Mutations in an antibody Fv modelled against enterobactin esterase

The starting design is an antibody Fv of 234 residues, and the modelling finds no reliable position for it on its target, the enterobactin/ferric enterobactin esterase of Enterobacteriaceae. Nothing here is measured in the laboratory: the structures are predicted, and each effect is judged from the computed interface.

Target sequence: MTALKVGSESWWQSKHGPEWQRLNDEMFEVTFWWRDPQGSEEYSTIKRVWVYITGVTDHHQNSQPQSMQRIAGTNVWQWKTQLNANWRGSYCFIPTERDDIFSVPSPDRLELREGWRKLLPRR

Starting design: VH: QVQLQQPGAELVKPGTSMKLSCKASGYTFTDEYMHWVKQRPGQGLEWIGMIYPAIGFPKYNENFKSKATLTVDKSSSTAYMQFSSLTSEDSAVYYCVRDALDETAGSRFIGYWGQGTTLTVSS VL: DIVLTQSPASLAVSLGQRATISCRASESVILSGVDRLHWYQQKPGQPPKLLIFRADVLESGIPVRFSGSGSRTDFTLTINPVEADDVATYYCHQNKRPPFTFGSGTKLEIK

Backbone model:
Amino acid sequence: MTALKVGSESWWQSKHGPEWQRLNDEMFEVTFWWRDPQGSEEYSTIKRVWVYITGVTDHHQNSQPQSMQRIAGTNVWQWKTQLNANWRGSYCFIPTERDDIFSVPSPDRLELREGWRKLLPRR
Amino acid sequence: QVQLQQPGAELVKPGTSMKLSCKASGYTFTDEYMHWVKQRPGQGLEWIGMIYPAIGFPKYNENFKSKATLTVDKSSSTAYMQFSSLTSEDSAVYYCVRDALDETAGSRFIGYWGQGTTLTVSS
Amino acid sequence: DIVLTQSPASLAVSLGQRATISCRASESVILSGVDRLHWYQQKPGQPPKLLIFRADVLESGIPVRFSGSGSRTDFTLTINPVEADDVATYYCHQNKRPPFTFGSGTKLEIK
Repeated sequence: MTALKVGSESWWQSKHGPEWQRLNDEMFEVTFWWRDPQGSEEYSTIKRVWVYITGVTDHHQNSQPQSMQRIAGTNVWQWKTQLNANWRGSYCFIPTERDDIFSVPSPDRLELREGWRKLLPRR
Repeated sequence: QVQLQQPGAELVKPGTSMKLSCKASGYTFTDEYMHWVKQRPGQGLEWIGMIYPAIGFPKYNENFKSKATLTVDKSSSTAYMQFSSLTSEDSAVYYCVRDALDETAGSRFIGYWGQGTTLTVSS
Repeated sequence: DIVLTQSPASLAVSLGQRATISCRASESVILSGVDRLHWYQQKPGQPPKLLIFRADVLESGIPVRFSGSGSRTDFTLTINPVEADDVATYYCHQNKRPPFTFGSGTKLEIK
């Protein structure tokens, strides 16, 4: 029995959306993943993966935006937050090749507002 | 253990096309990038390009874009490099090489070499 | 393209002495805080063999008489003491960004 290699095809096939780990009766730690289609940092031009999520982020974060972090040497971008057990909302991830705050897309763009709100998991 | 099997030698006539093979074993073929490297007698090593087997997406050294096509066959765990219209300048040893991962620093580098195919283009 | 300039092109060293091989990059090879510069040994009729990765980390199974140093643009491979088994050509290699490139090689001989 061998642990799945992080970012392998098998590892990604084992992922069925965000993973919820109960901390107590009221709270979960939720782990989000985004797959870099270009691979690890030696191959990929993706510099940031911006995070928007109901009740946690400000969708107009021009000065201090939140970004996922790459697991070094892999195609895996990761972000963790704590959510109440009764949380409801939407989230999206916006990859970019620019490493500055001016690359943060507006959440008001049509394709992001409609598509990403439907992707949030149920608990 | 990682093994990359290449034919030892190939003799071909100018103007033909040919496909060199690299059969991988000892790891999950779709998890790692495969590189190709050319070495002419008395000359150094030239990186030709790489391919990610999971999606069949190659990247090329610009000097080789018109000469070589990189493909994979996932069902046989085999990487291929096909030449367009061979000339005597293509006579060389060709290596397939798989990525290695330094987990401590989370960095990748070329690490697992095949034994190489000596290609001779002669009338 | 990142050019790697190796010196010397060839080197003759007595058994038991120190060999020093230089590699200079045309720009910094640091990516995400890590030097992407590696050293390979190649004997005739064999593929290259990894000696040192990330400038100064010795690959498993490689004798401690091999060592690497340097950062950003200036790198050194040191063999001390030189043994007969070290007769080979040595290459530096960068993979900071495509196209990945190699130095022109340094041939080590025993005098």

Residues are numbered sequentially along each chain, without a standard antibody scheme, and those of the binder are marked VH or VL. Each mutant is built from and compared with the reference, the best design up to that point.

The first mutant combines VH R108T in CDR-H3 with VL S32N in CDR-L1, and the predicted effect is negative. A positive charge is removed and a small polar side chain enlarged, but neither version docks convincingly, so no contact can explain the difference.

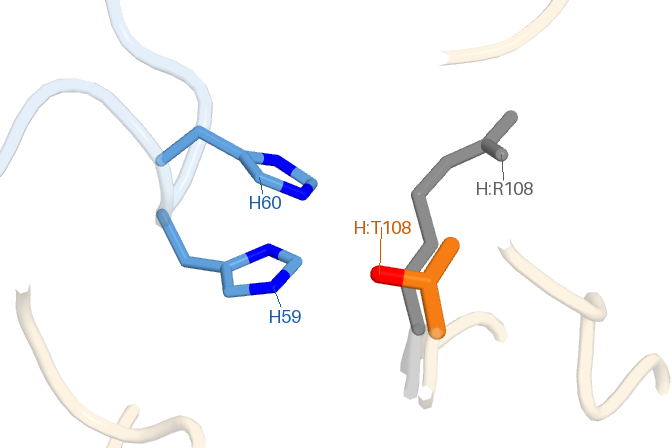
VH R108T near target His59 and His60, with the old binder laid onto the new pose; the old side chain is gray, the new one orange and target residues blue. Dashes in these pictures mark polar contacts in a single prediction; the text follows the consensus of the predictions, so the two can differ.

VH E32L in CDR-H1, VH R108G and VL N95L in CDR-L3 together have a negative predicted effect. Two charges and an amide give way to leucines and a glycine. The Fv still has no settled position, and the starting design remains the reference.

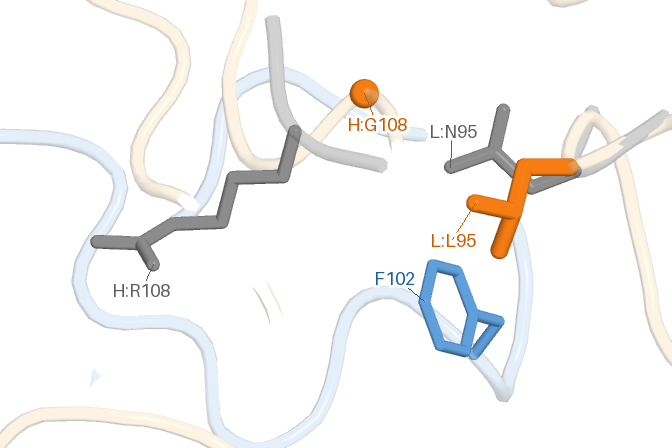
VH R108G and VL N95L near target Phe102, with the old binder laid onto the new pose.

For VH S107T in CDR-H3 with VL L31A in CDR-L1, the predicted effect is negative. One side chain gains a methyl group and the other is shortened, with no dependable interface from which to infer a cause.

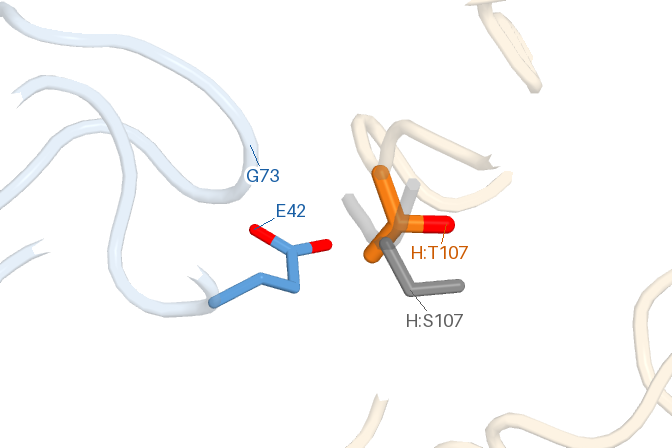
VH S107T with target Glu42 and Gly73.

Pairing VH I55S with VH F57Y, both in CDR-H2, has a large positive predicted effect. A well-defined complex appears, in which VH Ser55 lies against target Pro37 and hydrogen bonds to its backbone, while VH Tyr57 rests on target Gln38. Both mutations add a hydroxyl, which plausibly suits an exposed loop with backbone groups available for bonding, although their contributions cannot be separated. This mutant becomes the reference.

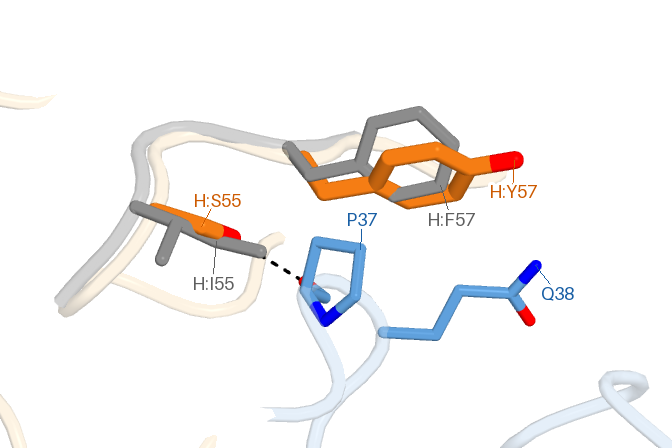
VH I55S and F57Y with target Pro37 and Gln38, the old binder laid onto the new pose.

When VH Y57F is combined with VH R108Y, the predicted effect is negative. VH Phe57 still meets target Gln38, but nearby VH Lys59 no longer packs there. VH Tyr108 keeps the backbone hydrogen bond to target Glu42 and the contact with target Tyr43, yet loses the arginine's packing against Glu42. Either loss could matter, as could removing a positive charge beside a glutamate.

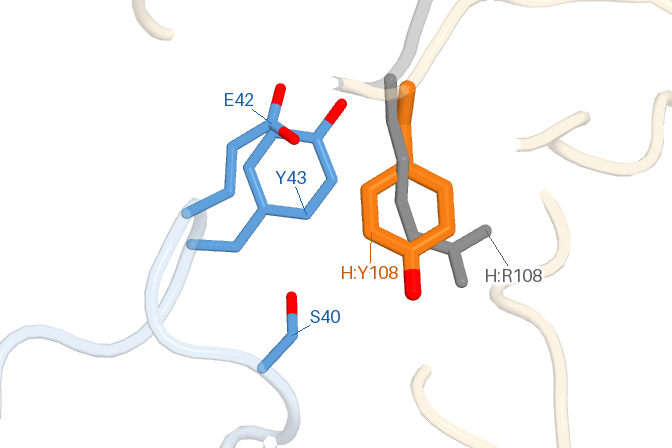
VH R108Y with target Ser40, Glu42 and Tyr43.

The mutant carrying VH R108V, VL R36Q in CDR-L1 and VL F100L in CDR-L3 shows a large negative predicted effect. The Fv can no longer be placed reliably. In the reference, VL Arg36 forms a salt bridge with target Glu42, VL Phe100 lies against target Tyr43, and VH Arg108 touches both. Stripping two charges and a ring from around this helical pair probably removes too much support at once.

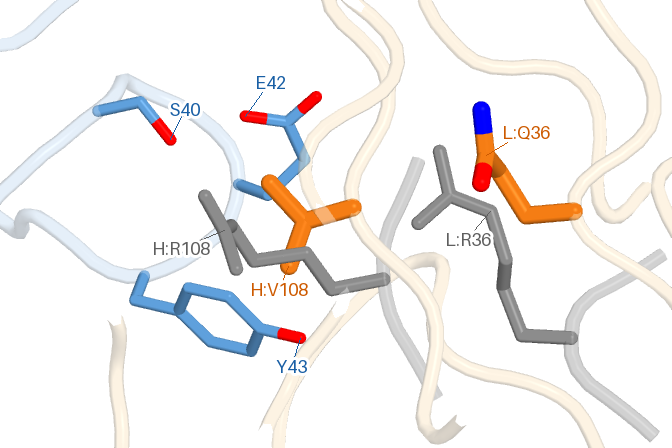
VH R108V and VL R36Q with target Ser40, Glu42 and Tyr43.

With VH S107Y and VH R108K, the predicted effect is strongly negative. The docking again becomes uncertain. VH Ser107 only grazes target Glu42 in the reference, and a tyrosine may not fit there. Lysine keeps the charge at VH 108 but lacks arginine's flat guanidinium group, so either mutation could be responsible.

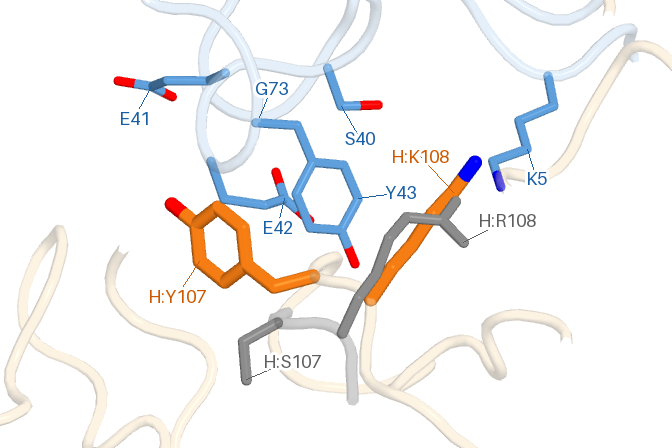
VH S107Y and R108K with target Lys5, Ser40, Glu41, Glu42, Tyr43 and Gly73.

On its own, VH Y52N in CDR-H2 has a large negative predicted effect. VH Tyr52 covers target Gln38 and Gly39 and hydrogen bonds to target Asn75, linking two loops. Asparagine is polar but presumably too short to do both jobs, and the mutant has no stable placement in the model.

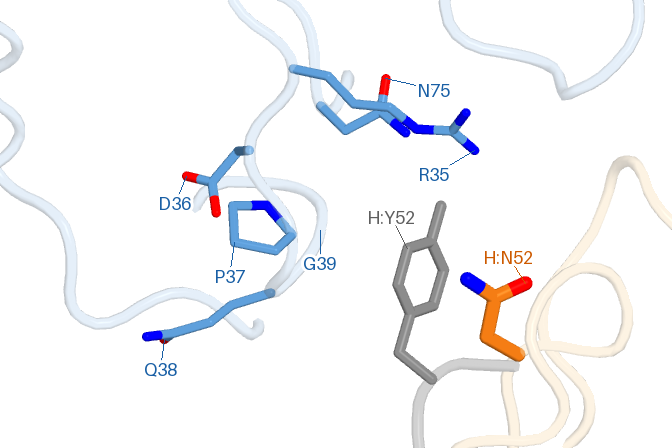
VH Y52N with target Arg35 to Gly39 and Asn75.

The predicted effect of VH Y57T is negative. Threonine gains a hydrogen bond to the backbone of target Pro37, but the ring's packing against target Gln38 disappears, as does that of VH Lys59. Covering Gln38 seems to be worth more than the added bond.

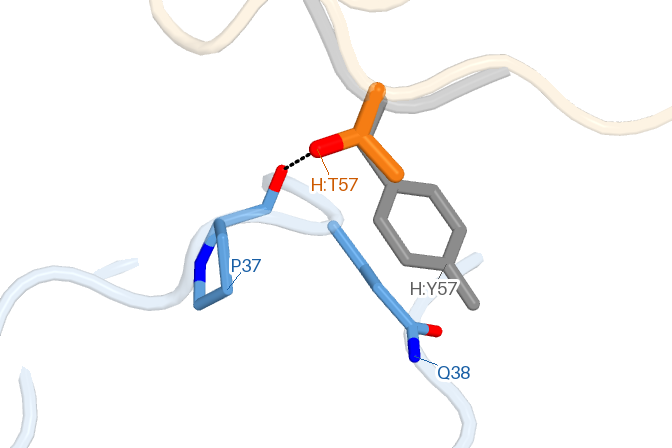
VH Y57T with target Pro37 and Gln38, the old binder laid onto the new pose.

VH Y57L together with VL L31I gives a strongly negative predicted effect. VH Leu57 contacts target Pro37 instead of Gln38, and VL Ile31 loses the leucine's faint contact with target Glu42. VH Lys59 gives up both its packing on Gln38 and its hydrogen bond to the backbone of target Tyr43. That packing is lost with phenylalanine, threonine and leucine at VH 57, suggesting that tyrosine helps position the lysine.

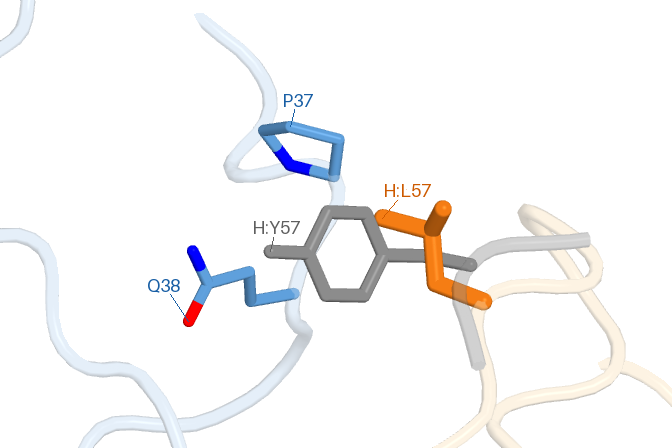
VH Y57L with target Pro37 and Gln38.

Combining VH Y52N with VH L101D in CDR-H3 and VL L31T produces a large negative predicted effect. No trustworthy complex remains. The two leucines only brush target Lys5 and Glu42, respectively. An aspartate might complement the lysine, but nothing here compensates for Y52N, which already disrupts the docking by itself.

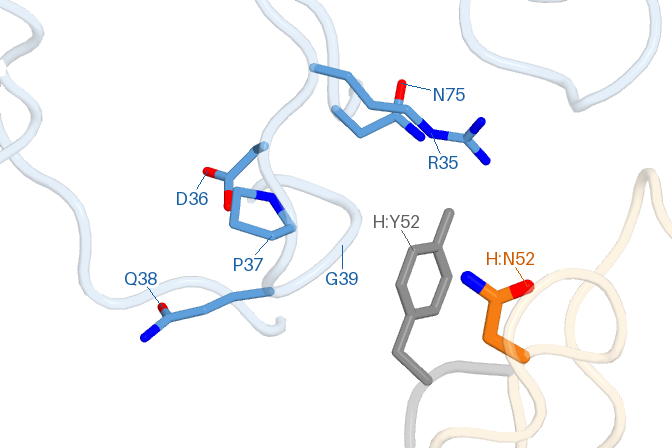
VH Y52N, from the triple mutant, with target Arg35 to Gly39 and Asn75.

For VH T30V in CDR-H1, VH G106A in CDR-H3 and VL V34I in CDR-L1, the predicted effect is positive. VH Val30 packs against target Glu9, which threonine scarcely reaches, perhaps because a methyl suits the glutamate's aliphatic stem better than a hydroxyl does. VH Ala106, like the glycine, only skims target Glu42, and VL 34 makes no consistent contact before or after. Both could act through loop shape, so the gain belongs to the set. All three are carried into the new reference.

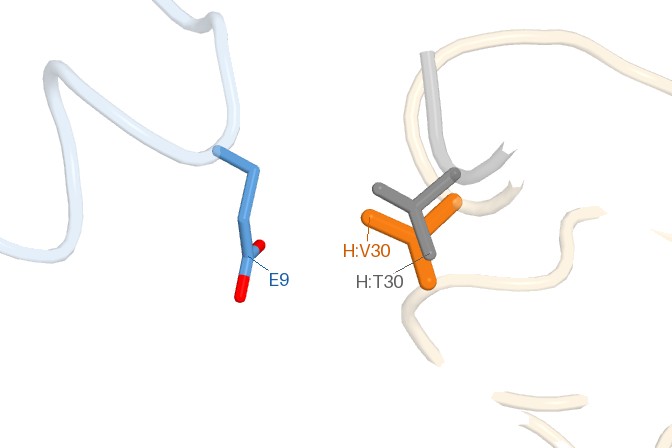
VH T30V with target Glu9.

The single mutation VH Y52F has a large negative predicted effect. Although only a hydroxyl is removed, the hydrogen bond to target Asn75 and the packing on target Gln38 and Gly39 all vanish. VH Tyr33, Ser55 and Lys59 lose contacts too, and gains elsewhere, including a salt bridge from VH Glu32 to target Lys5, do not compensate. The hydroxyl appears to hold the ring in place.

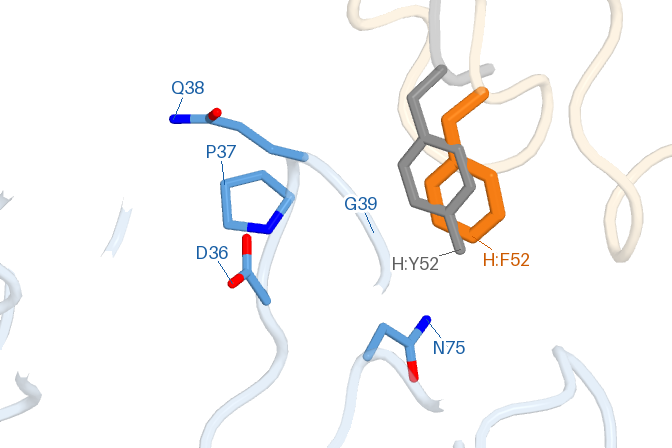
VH Y52F with target Asp36 to Gly39 and Asn75.

At VL F100I the predicted effect is negative. Isoleucine hardly reaches target Tyr43, against which the phenylalanine packs. VH Tyr52 also slips off target Gln38 and Gly39, and VH Tyr33 loses its bond to the Gln38 backbone, even as VH His35 gains contact with Tyr43. The VL ring may therefore help orient the whole Fv.

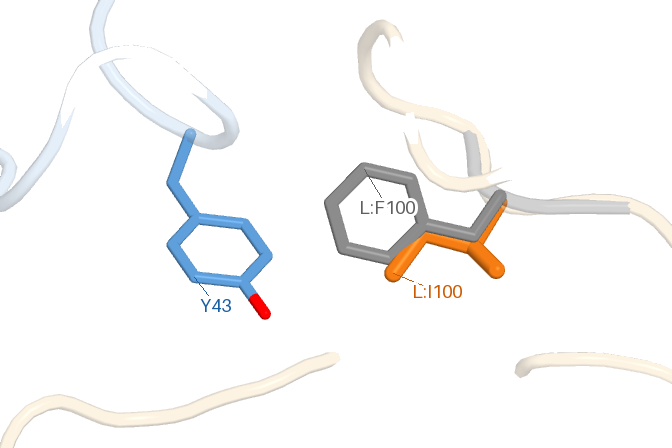
VL F100I with target Tyr43, the old binder laid onto the new pose.

VH Y33H, in CDR-H1, has a positive predicted effect. Histidine keeps the hydrogen bond to the target Gln38 backbone and the packing on target Tyr43. It gives up a bond to the target Ser40 backbone, and VL Asn95 loses one to Tyr43. In return, VH Asp99 packs against Tyr43 and VH Arg108 forms a salt bridge with target Glu42. The smaller ring may let CDR-H3 settle closer, and this mutant becomes the reference.

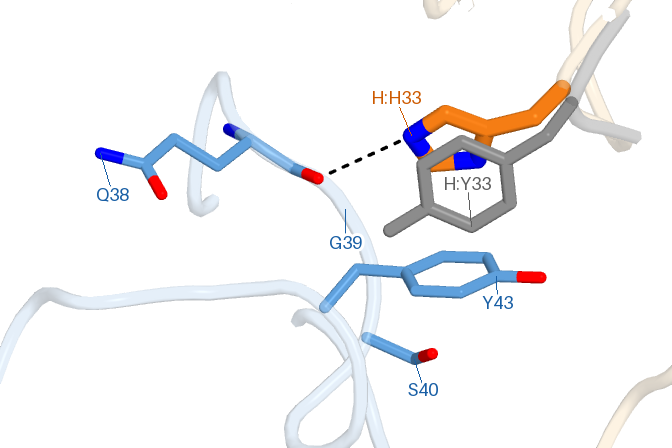
VH Y33H with target Gln38, Gly39, Ser40 and Tyr43.

For VH Y52H, the predicted effect is large and negative. VH Tyr52 now spans target Pro37 to Gly39 while bonding to Asn75, whereas histidine retains only a glancing contact with Pro37. VH Lys59 also loses packing on target Gln38, and VH Arg108 loses its bond to target Ser40 and packing on Glu42. Taken with asparagine and phenylalanine, this suggests the site needs tyrosine's ring, reach and hydroxyl together.

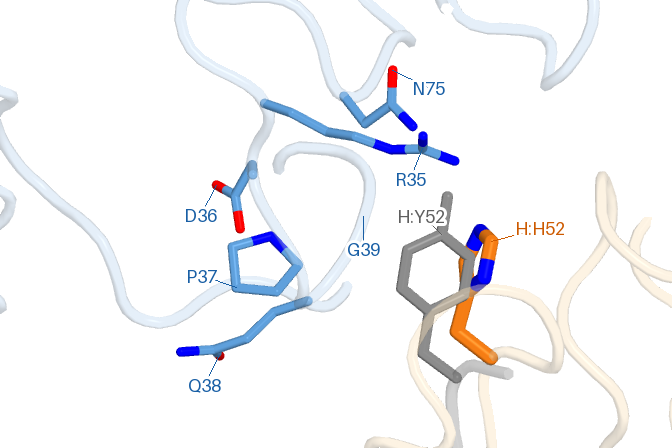
VH Y52H with target Arg35 to Gly39 and Asn75.

Together, VH H33F, VH A54D in CDR-H2 and VH D99F in CDR-H3 have a strongly negative predicted effect. Both phenylalanines pack against target Tyr43, but neither can make its predecessor's hydrogen bond, from VH His33 to the target Gln38 backbone or from VH Asp99 to Tyr43. VH Ala54 lightly touches target Arg35, yet the aspartate ends up near the like-charged target Glu9. VH Ser55 and Lys59 also lose contacts. Lost bonds and repulsion may both contribute.

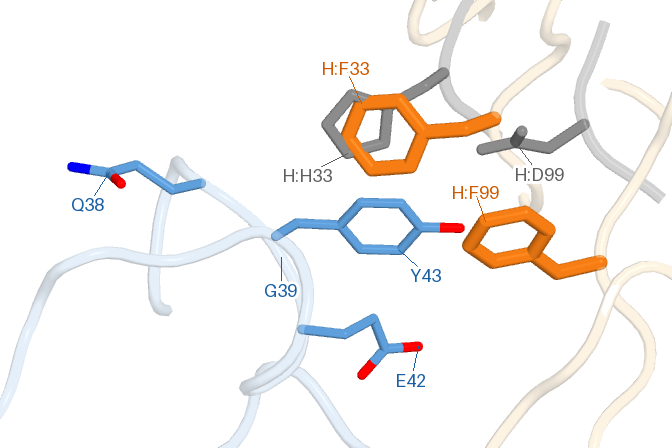
VH H33F and D99F with target Gln38, Gly39, Glu42 and Tyr43.

The best design overall is thus the VH Y33H mutant, which also carries VH T30V, I55S, F57Y and G106A and VL V34I. It has a confidently modelled interface and is predicted to be much better than the starting design.

Final design: VH: QVQLQQPGAELVKPGTSMKLSCKASGYTFVDEHMHWVKQRPGQGLEWIGMIYPASGYPKYNENFKSKATLTVDKSSSTAYMQFSSLTSEDSAVYYCVRDALDETAASRFIGYWGQGTTLTVSS VL: DIVLTQSPASLAVSLGQRATISCRASESVILSGIDRLHWYQQKPGQPPKLLIFRADVLESGIPVRFSGSGSRTDFTLTINPVEADDVATYYCHQNKRPPFTFGSGTKLEIK

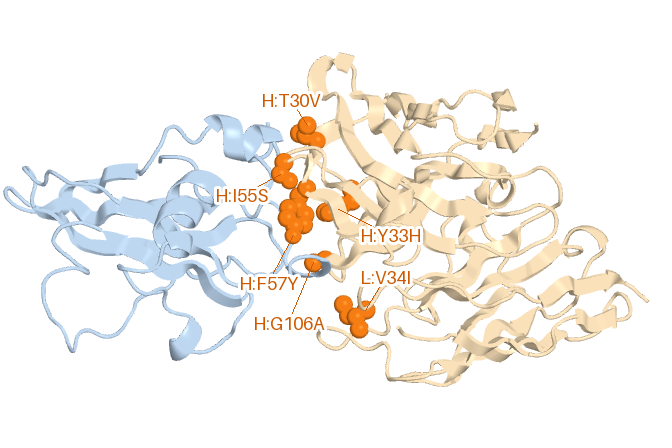
The final complex, with the target pale blue, the binder pale orange and side chains that differ from the start as orange spheres.

The predictions favor a binder that grips the target's Pro37 to Ser40 loop and the helical Glu42 and Tyr43 beside it. On the loop, they favor side chains that both pack and hydrogen bond. Tyrosine at VH 52, reaching target Asn75, is the clearest requirement. It is supported by serine at VH 55 on Pro37, tyrosine at VH 57 and lysine at VH 59 on Gln38, and histidine at VH 33 bonding to the Gln38 backbone.

Target Glu42 is met by VH Arg108 and VL Arg36, though neither is tested alone. Target Tyr43 is best served by an aromatic ring at VL 100, with further packing from VH His33 and Met50 and a hydrogen bond from VH Asp99. At the edge, VH Val30 and Asp31 contact target Glu9 and Ser8.

The predictions disfavor replacing VH Tyr52, even conservatively, and removing the rings at VH 57 or VL 100. Less certainly, they argue against losing the arginines, exchanging hydrogen-bonding residues around Tyr43 for hydrophobic bulk, and placing an acid at VH 54 near Glu9. A salt bridge from VH Glu32 to target Lys5 arises in several poorer mutants, so a new contact at the margin appears to be no substitute for the central ones.